Designing a nanobody against bacterial TsaE

The target is TsaE, a bacterial protein that helps make threonylcarbamoyladenosine, a modified nucleoside of tRNA. The binder is a nanobody of 121 residues.

Target sequence: MTPFPRQHILPDEAGTMRLGAALAKGARGGDVLCLYGDLGAGKSVLARAYIRALCGADTEVPSPTFTLMQYYEAPKFDIIHADLYRLETLEEIIEIGLEERFDDALTLIEWPQRLGALLPAARLDISLTIDNDGSRLVRLVPHGQSWEGRCEHQ

Starting nanobody: QVQLVESGGGLVQAGGSLRLSCAASGFNISVWRMEWYRQAPGKEREGVALSMPNGHGTRYADSVKGRFTISRDNAKNTVYLQMNSLKPEDTAVYYCNVVRELGRRRFRNYWGQGTQVTVSA

Predicted starting complex, target first:
């Protein structure tokens, strides 16, 4: 139960994969992880590693940019991997049922800005930036009581 | 039990056409979103096309838009992917996919075994 550092400087994409797998060790049903960053920053790489750590290394984890979301079966809860980049309206969120699952599934959300008022108060914000030398800066910002003690103090 | 079986793949020259089929059993496709994906060697699986069940239409990846068409035959419980103007970059194993609710708010992904499409220059 060691708190995660809030900042990570990672040398490459493999570093992003290792971080995703490490974060998965603390996974709980009802967790919402919001992944921020530009295209190519590693959001899908982190999410895929996270999912594979919980569901098995051979799990197929295609990008849900096109399909909006994908489901995965973990032992204690479903995992939802959503990518809201192509979302046009909030009504689409309701139609695919994403909001209804925040209380019991583990949800990984790329482009969470598109949620607007539907963004859960209890969540972990993960911001990824690629520097000019290819290194990655990853910042973790916990929100809500369920995240107390899970990240180091700033 | 749920099963998806893809067919119709093969070797075709660039510019040619193929029609893939996904025969479904164990559920009624008419009420579920049905999707096509593809996976080239050494790459992650990517979405190609999807068909919504409730009249909400279809979506296509930018790389195939205007060339590929997804359709359904509910009477045959089968989904199709018509692929026109094929390019070598379309070479991949193509997979059919559905996500179904199993009750108690649990969902499960179902994949077919895939069908190989090879587009020669």
């Amino acid at each position: 139960m060691t708190p995660f550092p809030r900042q990570h400087i990672l040398p490459d994409e493999a570093g992003t994969m290792r971080l995703g797998a490490a974060l998965a060790k603390g996974a709980r049903g009802g967790d919402v992880l919001c992944l921020y960053g530009d295209l190519g920053a590693g959001k899908s790489v982190l999410a895929r590693a996270y999912i594979r750590a919980l569901c098995g290394a051979d799990t197929e984890v295609p990008s849900p940019t096109f399909t909006l979301m994908q489901y995965y079966e973990a032992p204690k809860f479903d995992i939802i991997h959503a990518d809201l980049y192509r979302l046009e309206t909030l009504e689409e969120i309701i139609e695919i049922g994403l909001e209804e699952r925040f209380d019991d599934a583990l949800t990984l959300i790329e482009w969470p800005q598109r949620l607007g008022a539907l963004l859960p108060a209890a969540r972990l914000d993960i911001s990824l930036t690629i520097d000019n030398d290819g290194s990655r800066l990853v910042r973790l910002v916990p929100h809500g009581q369920s995240w107390e003690g899970r990240c180091e103090h700033q | 039990q749920v099963q998806l079986v893809e067919s119709g793949g093969g070797l075709v020259q660039a510019g040619g056409s193929l029609r893939l089929s996904c025969a479904a059993s164990g559920f009624n496709i008419s009420v579920w979103r049905m999707e096509w994906y593809r996976q080239a060697p050494g790459k992650e699986r990517e979405g190609v096309a999807l068909s919504m069940p409730n009249g909400h239409g279809t979506r296509y990846a930018d790389s195939v838009k205007g060339r590929f068409t997804i359709s359904r035959d509910n009477a045959k419980n089968t989904v199709y992917l018509q692929m026109n103007s094929l390019k070598p970059e379309d070479t991949a194993v193509y997979y059919c996919n559905v996500v179904r609710e199993l009750g108690r708010r649990r969902f499960r992904n179902y994949w077919g075994q895939g069908t190989q499409v090879t587009v020669s220059a």

The site on TsaE includes a loop bearing Pro62, Phe66 and Thr67, strands running from Gln70 to Asp78, and a helix with Glu100 and Arg101, followed by Asp103 and Asp104 in a loop. Numbering is sequential along each chain and follows no antibody scheme.

All structures and effects described here come from computation, and none has been measured. Each mutant carries changes in the nanobody and is compared with the running best, which at first is the starting design.

Problem: What happens when framework valine 48 goes to leucine and CDR3 phenylalanine 107 to arginine?

Solution: Predicted affinity increases, and the mutant becomes the running best. Residue 48 only grazes target Phe66, before and after. Like the phenylalanine, Arg107 lies against target Tyr71 and makes a backbone hydrogen bond to target Asp78. It adds a hydrogen bond to Tyr71, which may outweigh the like charge of target Arg101 nearby, though neither change can be credited alone.

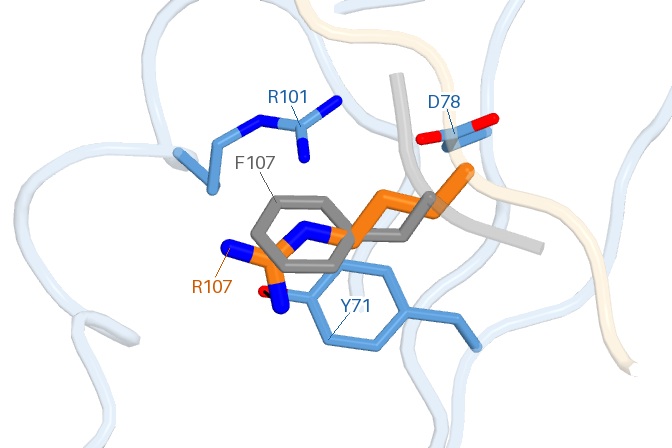
Phenylalanine 107 to arginine, with the old side chain gray, the new one orange, and target Tyr71, Asp78 and Arg101 blue. Here and below, any dashes link polar atoms that lie close in one sampled model; a bond that most other predictions lack is treated as absent in the text.

Problem: In CDR3, what is the effect of valine 99 to isoleucine, leucine 102 to arginine and arginine 106 to serine?

Solution: The predicted effect is strongly negative, and no reliable complex emerges. In the running best, Arg106 forms a salt bridge with target Asp78 and hydrogen bonds to the backbone of target Ala74 and Phe77. A short, neutral serine could hardly do this work, but the other changes may also contribute.

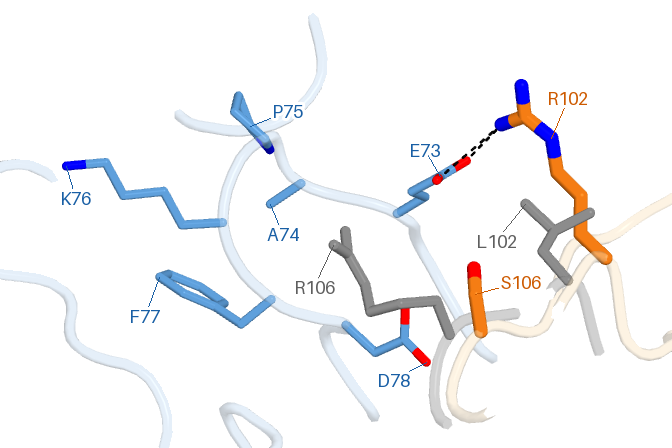
Arginine 106 to serine and leucine 102 to arginine, with target Glu73 through Asp78.

Problem: How does a mutant fare with leucine 50 to tryptophan in CDR2 and arginine 105 to glycine in CDR3?

Solution: Predicted affinity is much lower, and the nanobody's placement becomes uncertain. Glycine has no side chain to replace the salt bridges from Arg105 to target Asp103 and Asp104. Tryptophan may also be too bulky where leucine meets target Phe66 and Thr67.

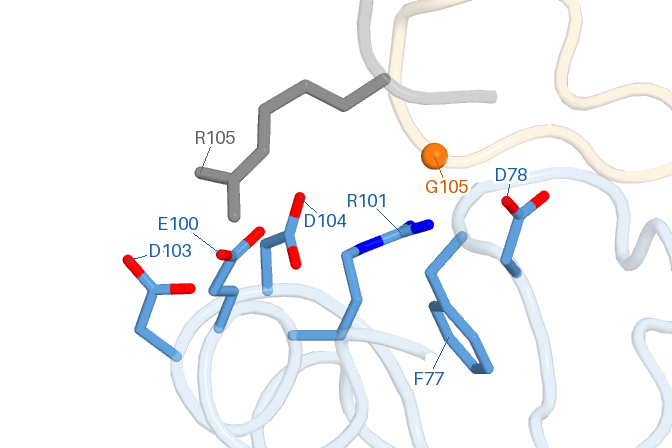
Arginine 105 to glycine, laid onto the earlier design's pose, with target Glu100, Arg101, Asp103 and Asp104.

Problem: What does leucine 50 to isoleucine do on its own?

Solution: Predicted affinity is higher, and the change is kept. Leucine rests against target Phe66 and Thr67, whereas isoleucine in this mutant rests only against Phe66. The contacts do not explain the gain.

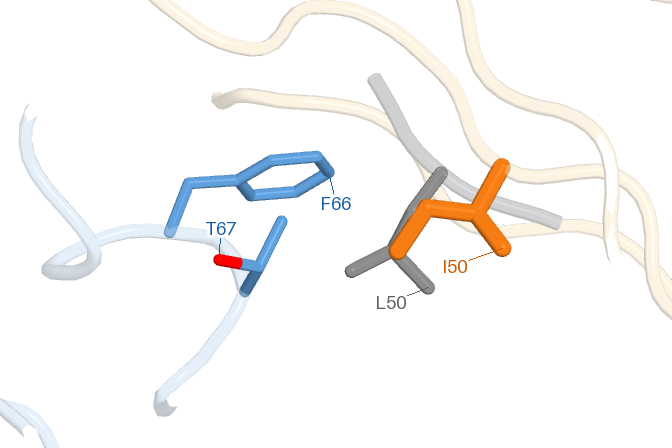
Leucine 50 to isoleucine, with target Phe66 and Thr67.

Problem: What follows from leucine 102 to threonine in CDR3?

Solution: The predicted effect is positive, so Thr102 joins the running best. Leucine only brushes target Glu73, while threonine hydrogen bonds to it. A small hydroxyl side chain probably suits this acidic neighbor better than a hydrocarbon does, even though the nanobody's Arg106 loses its bond to the backbone of target Phe77.

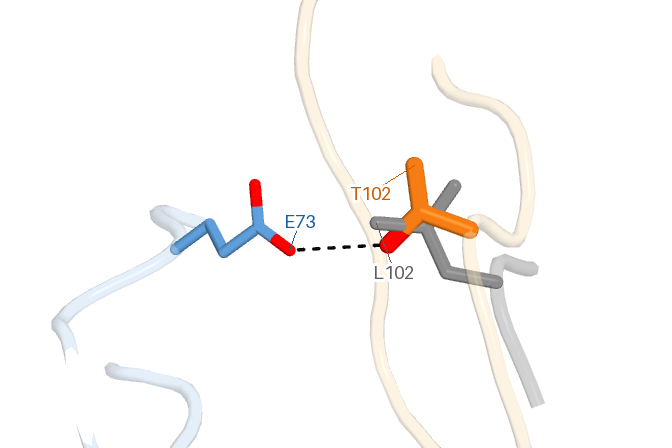
Leucine 102 to threonine, with target Glu73.

Problem: What is the result of arginine 106 to lysine, which keeps the positive charge?

Solution: Predicted affinity decreases sharply. Arginine bonds to the backbone of target Ala74, lies along Phe77 and pairs with Asp78, but lysine only skims them. The nanobody's Thr102 also lets go of target Glu73. Charge alone seems insufficient, perhaps because arginine's flat guanidinium group can donate hydrogen bonds across a wider span.

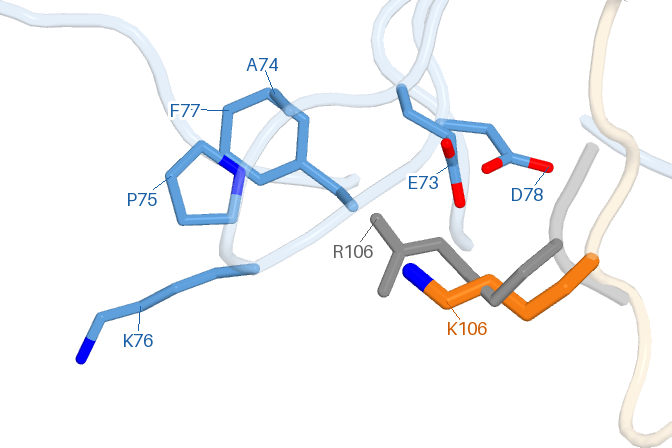
Arginine 106 to lysine, with target Ala74, Phe77 and Asp78.

Problem: How do valine 99 to arginine, threonine 102 to glycine and arginine 106 to histidine act together in CDR3?

Solution: Predicted affinity is far lower, with no dependable binding pose. The mutant replaces the side chains that meet target Tyr71, Glu73 and Asp78, respectively. The lysine result makes the loss of Arg106 a likely cause, though not necessarily the only one.

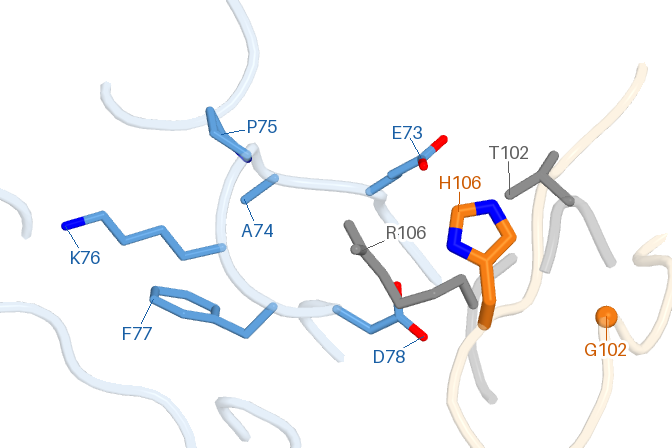
Arginine 106 to histidine and threonine 102 to glycine, with target Glu73 through Asp78.

Problem: What comes of asparagine 109 to threonine in CDR3?

Solution: Predicted affinity increases, and Thr109 is carried forward. Both residues hydrogen bond to the backbone of target Tyr71, so the contacts offer no explanation. Threonine favors extended backbones and might steady the loop beside the target's strand.

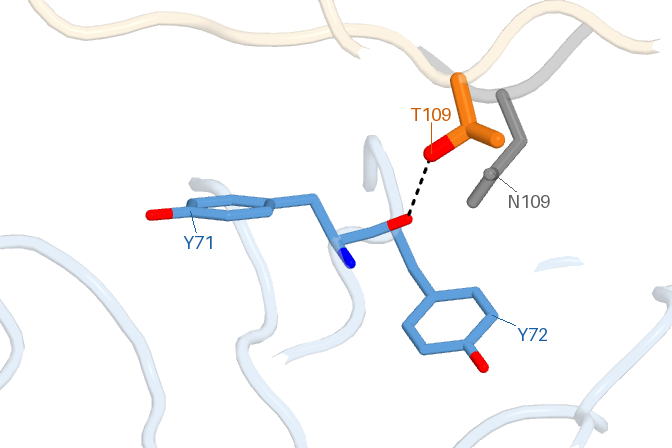
Asparagine 109 to threonine, with target Tyr71 and Tyr72.

Problem: What happens with framework alanine 49 to tyrosine and CDR3 arginine 105 to asparagine?

Solution: The predicted effect is strongly negative, and the complex cannot be modelled with confidence. Asparagine lacks the length and charge that Arg105 brings to target Asp103 and Asp104. Ala49 has only slight contact with target Phe66, and a large ring there might disturb the framework. Either change could be responsible.

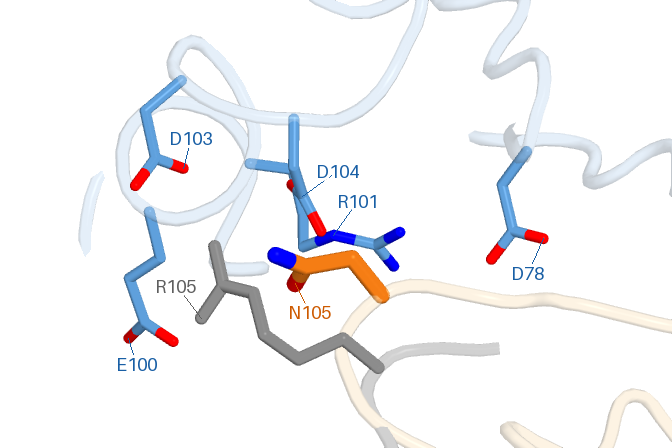
Arginine 105 to asparagine, laid onto the earlier design's pose, with target Glu100, Arg101, Asp103 and Asp104.

Problem: What is the combined effect of asparagine 28 to threonine in CDR1, methionine 52 to glutamate in CDR2 and arginine 107 to tyrosine in CDR3?

Solution: Predicted affinity is higher, and all three changes enter the running best. Residues 28 and 52 make no lasting contact with the target in either form. Tyr107 gives up the hydrogen bond to target Tyr71 but still lies against that residue and keeps the backbone bond to target Asp78. Removing a positive charge near target Arg101 may help, though this mutant does not isolate that change.

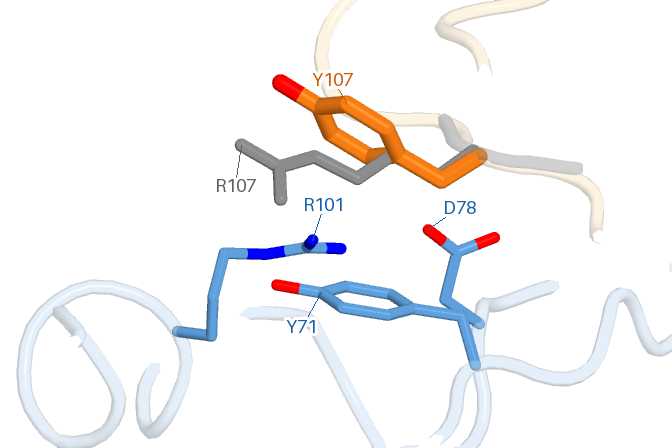
Arginine 107 to tyrosine, with target Tyr71, Asp78 and Arg101.

Problem: How does the design respond to arginine 108 to valine in CDR3?

Solution: Predicted affinity is much lower. Arginine lies against target Glu73, which the shorter valine scarcely reaches, and the nanobody's Thr102 loses its bond to the same glutamate. A long, positive side chain may help hold this acidic residue in place.

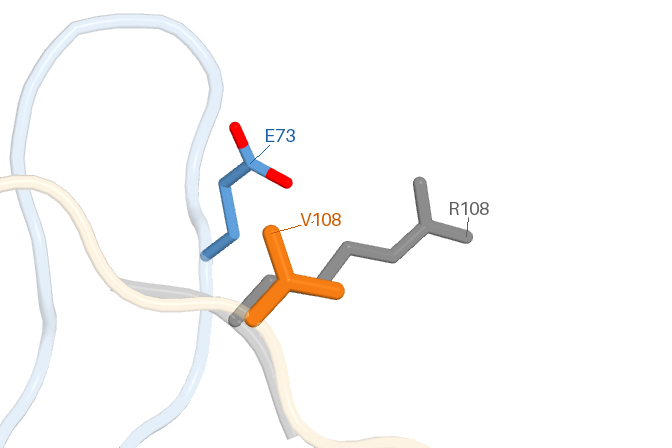
Arginine 108 to valine, with target Glu73.

Problem: What does arginine 106 to glutamine do?

Solution: Predicted affinity decreases greatly. Glutamine is polar but shorter and uncharged, and it retains only a faint contact with target Asp78. The contacts with target Ala74 and Phe77 disappear, as does the bond from the nanobody's Thr102 to target Glu73.

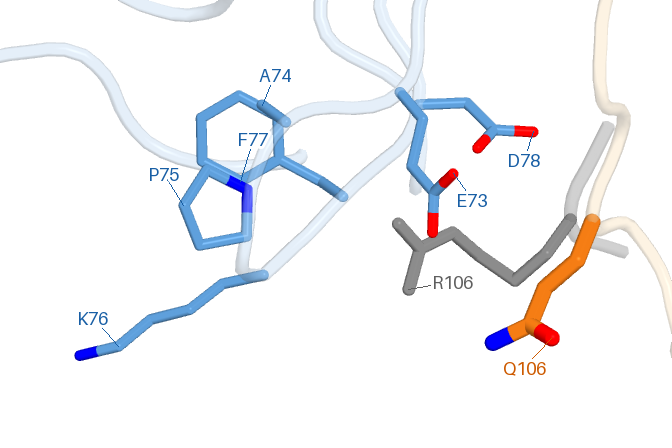
Arginine 106 to glutamine, with target Ala74, Phe77 and Asp78.

Problem: And what about arginine 106 to tyrosine?

Solution: The predicted effect is strongly negative. Tyrosine presses against target Asp78 without a salt bridge and loses target Ala74 and Phe77. The nanobody's Thr102 again releases target Glu73, and closer contact between framework Glu44 and target Arg48 does not compensate. Position 106 appears to need arginine's charge and shape together.

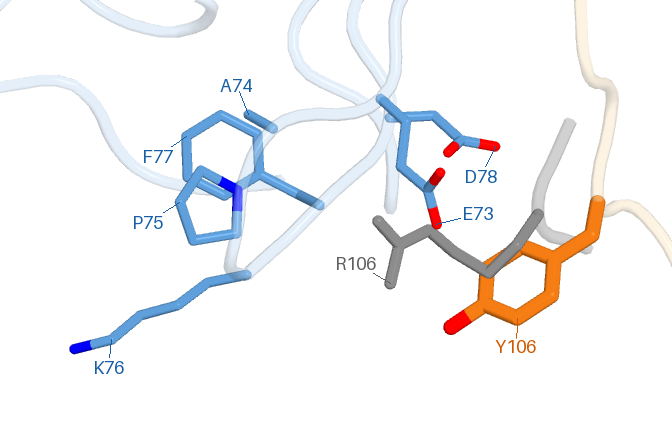
Arginine 106 to tyrosine, with target Ala74, Phe77 and Asp78.

Problem: What follows from arginine 105 to tyrosine together with tyrosine 107 to glutamine?

Solution: Predicted affinity is far lower. Tyr105 touches target Asp104 but loses the salt bridges to it and Asp103, along with the hydrogen bond to the backbone of target Glu100. Gln107 keeps the earlier contacts and adds a hydrogen bond to target Arg101, so position 105 is the likelier cause.

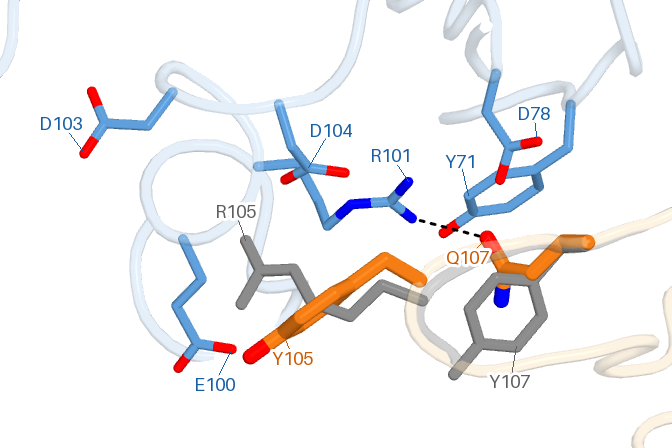
Arginine 105 to tyrosine and tyrosine 107 to glutamine, with target Tyr71, Arg101, Asp103 and Asp104.

Problem: What is the effect of arginine 105 to lysine alone?

Solution: Predicted affinity decreases steeply. Lysine keeps only the bond from its own backbone to target Arg101. Despite its charge, it pairs with neither Asp103 nor Asp104 of the target and misses the backbone of Glu100. Arginine's reach and forked tip probably let it engage these partners at once.

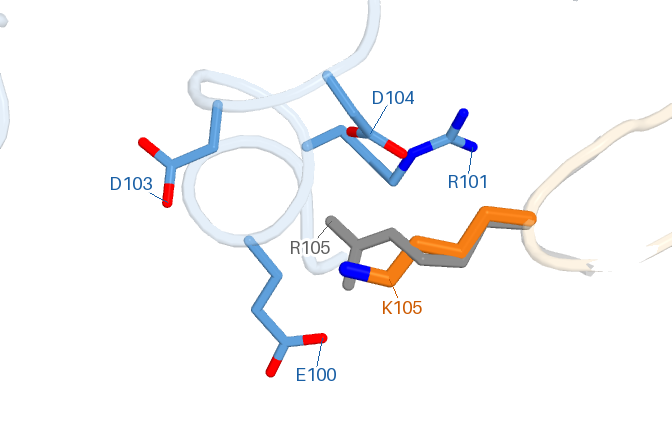
Arginine 105 to lysine, with target Glu100, Arg101, Asp103 and Asp104.

Problem: What happens when framework glycine 47 goes to proline?

Solution: Predicted affinity is lower, so glycine stays. Proline meets target Phe66 and Thr67 more closely than glycine does. However, the nanobody's Tyr37, Ala61 and Arg108 lose their contacts with target Thr67, Phe66 and Glu73, respectively. The rigid ring may shift how the whole nanobody sits.

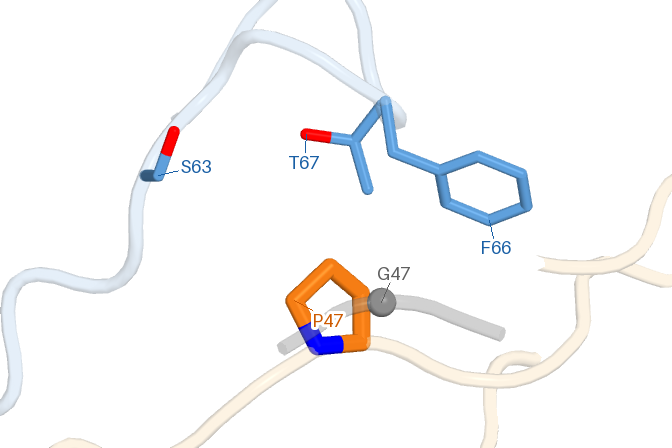
Glycine 47 to proline, with target Ser63, Phe66 and Thr67.

The best design overall is the mutant that introduced Thr28, Glu52 and Tyr107, and it also carries Leu48, Ile50, Thr102 and Thr109. Its modelled interface is confident, and its predicted affinity is much higher than that of the starting design.

Final nanobody: QVQLVESGGGLVQAGGSLRLSCAASGFTISVWRMEWYRQAPGKEREGLAISEPNGHGTRYADSVKGRFTISRDNAKNTVYLQMNSLKPEDTAVYYCNVVRETGRRRYRTYWGQGTQVTVSA

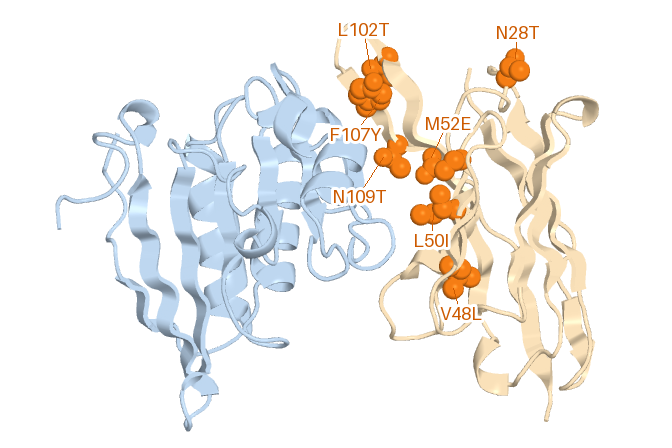
The whole final complex, with the target pale blue, the nanobody pale orange and the side chains that differ from the start as orange spheres.

Against this site, the predictions favor a CDR3 whose arginines face the target's acidic residues: Arg105 at Asp103 and Asp104, Arg106 at Asp78, and Arg108 at Glu73. They also favor a small hydrogen-bonding side chain, threonine, at nanobody position 102 beside target Glu73 and at 109 beside the backbone of target Tyr71. The best design sets Val99 and an aromatic Tyr107 against Tyr71, although the evidence at both positions comes only from combined changes.

On the target's loop, the predictions favor isoleucine over leucine at nanobody position 50, next to Phe66. Framework Tyr37 and Trp111 cover target Pro62, while Glu44 and Arg45 pair with target Arg48 and Glu60, but none of these is varied here. The changes to avoid are proline at 47, a short hydrophobic side chain at 108 and, above all, replacing Arg105 or Arg106, where even lysine gives much lower predicted affinity.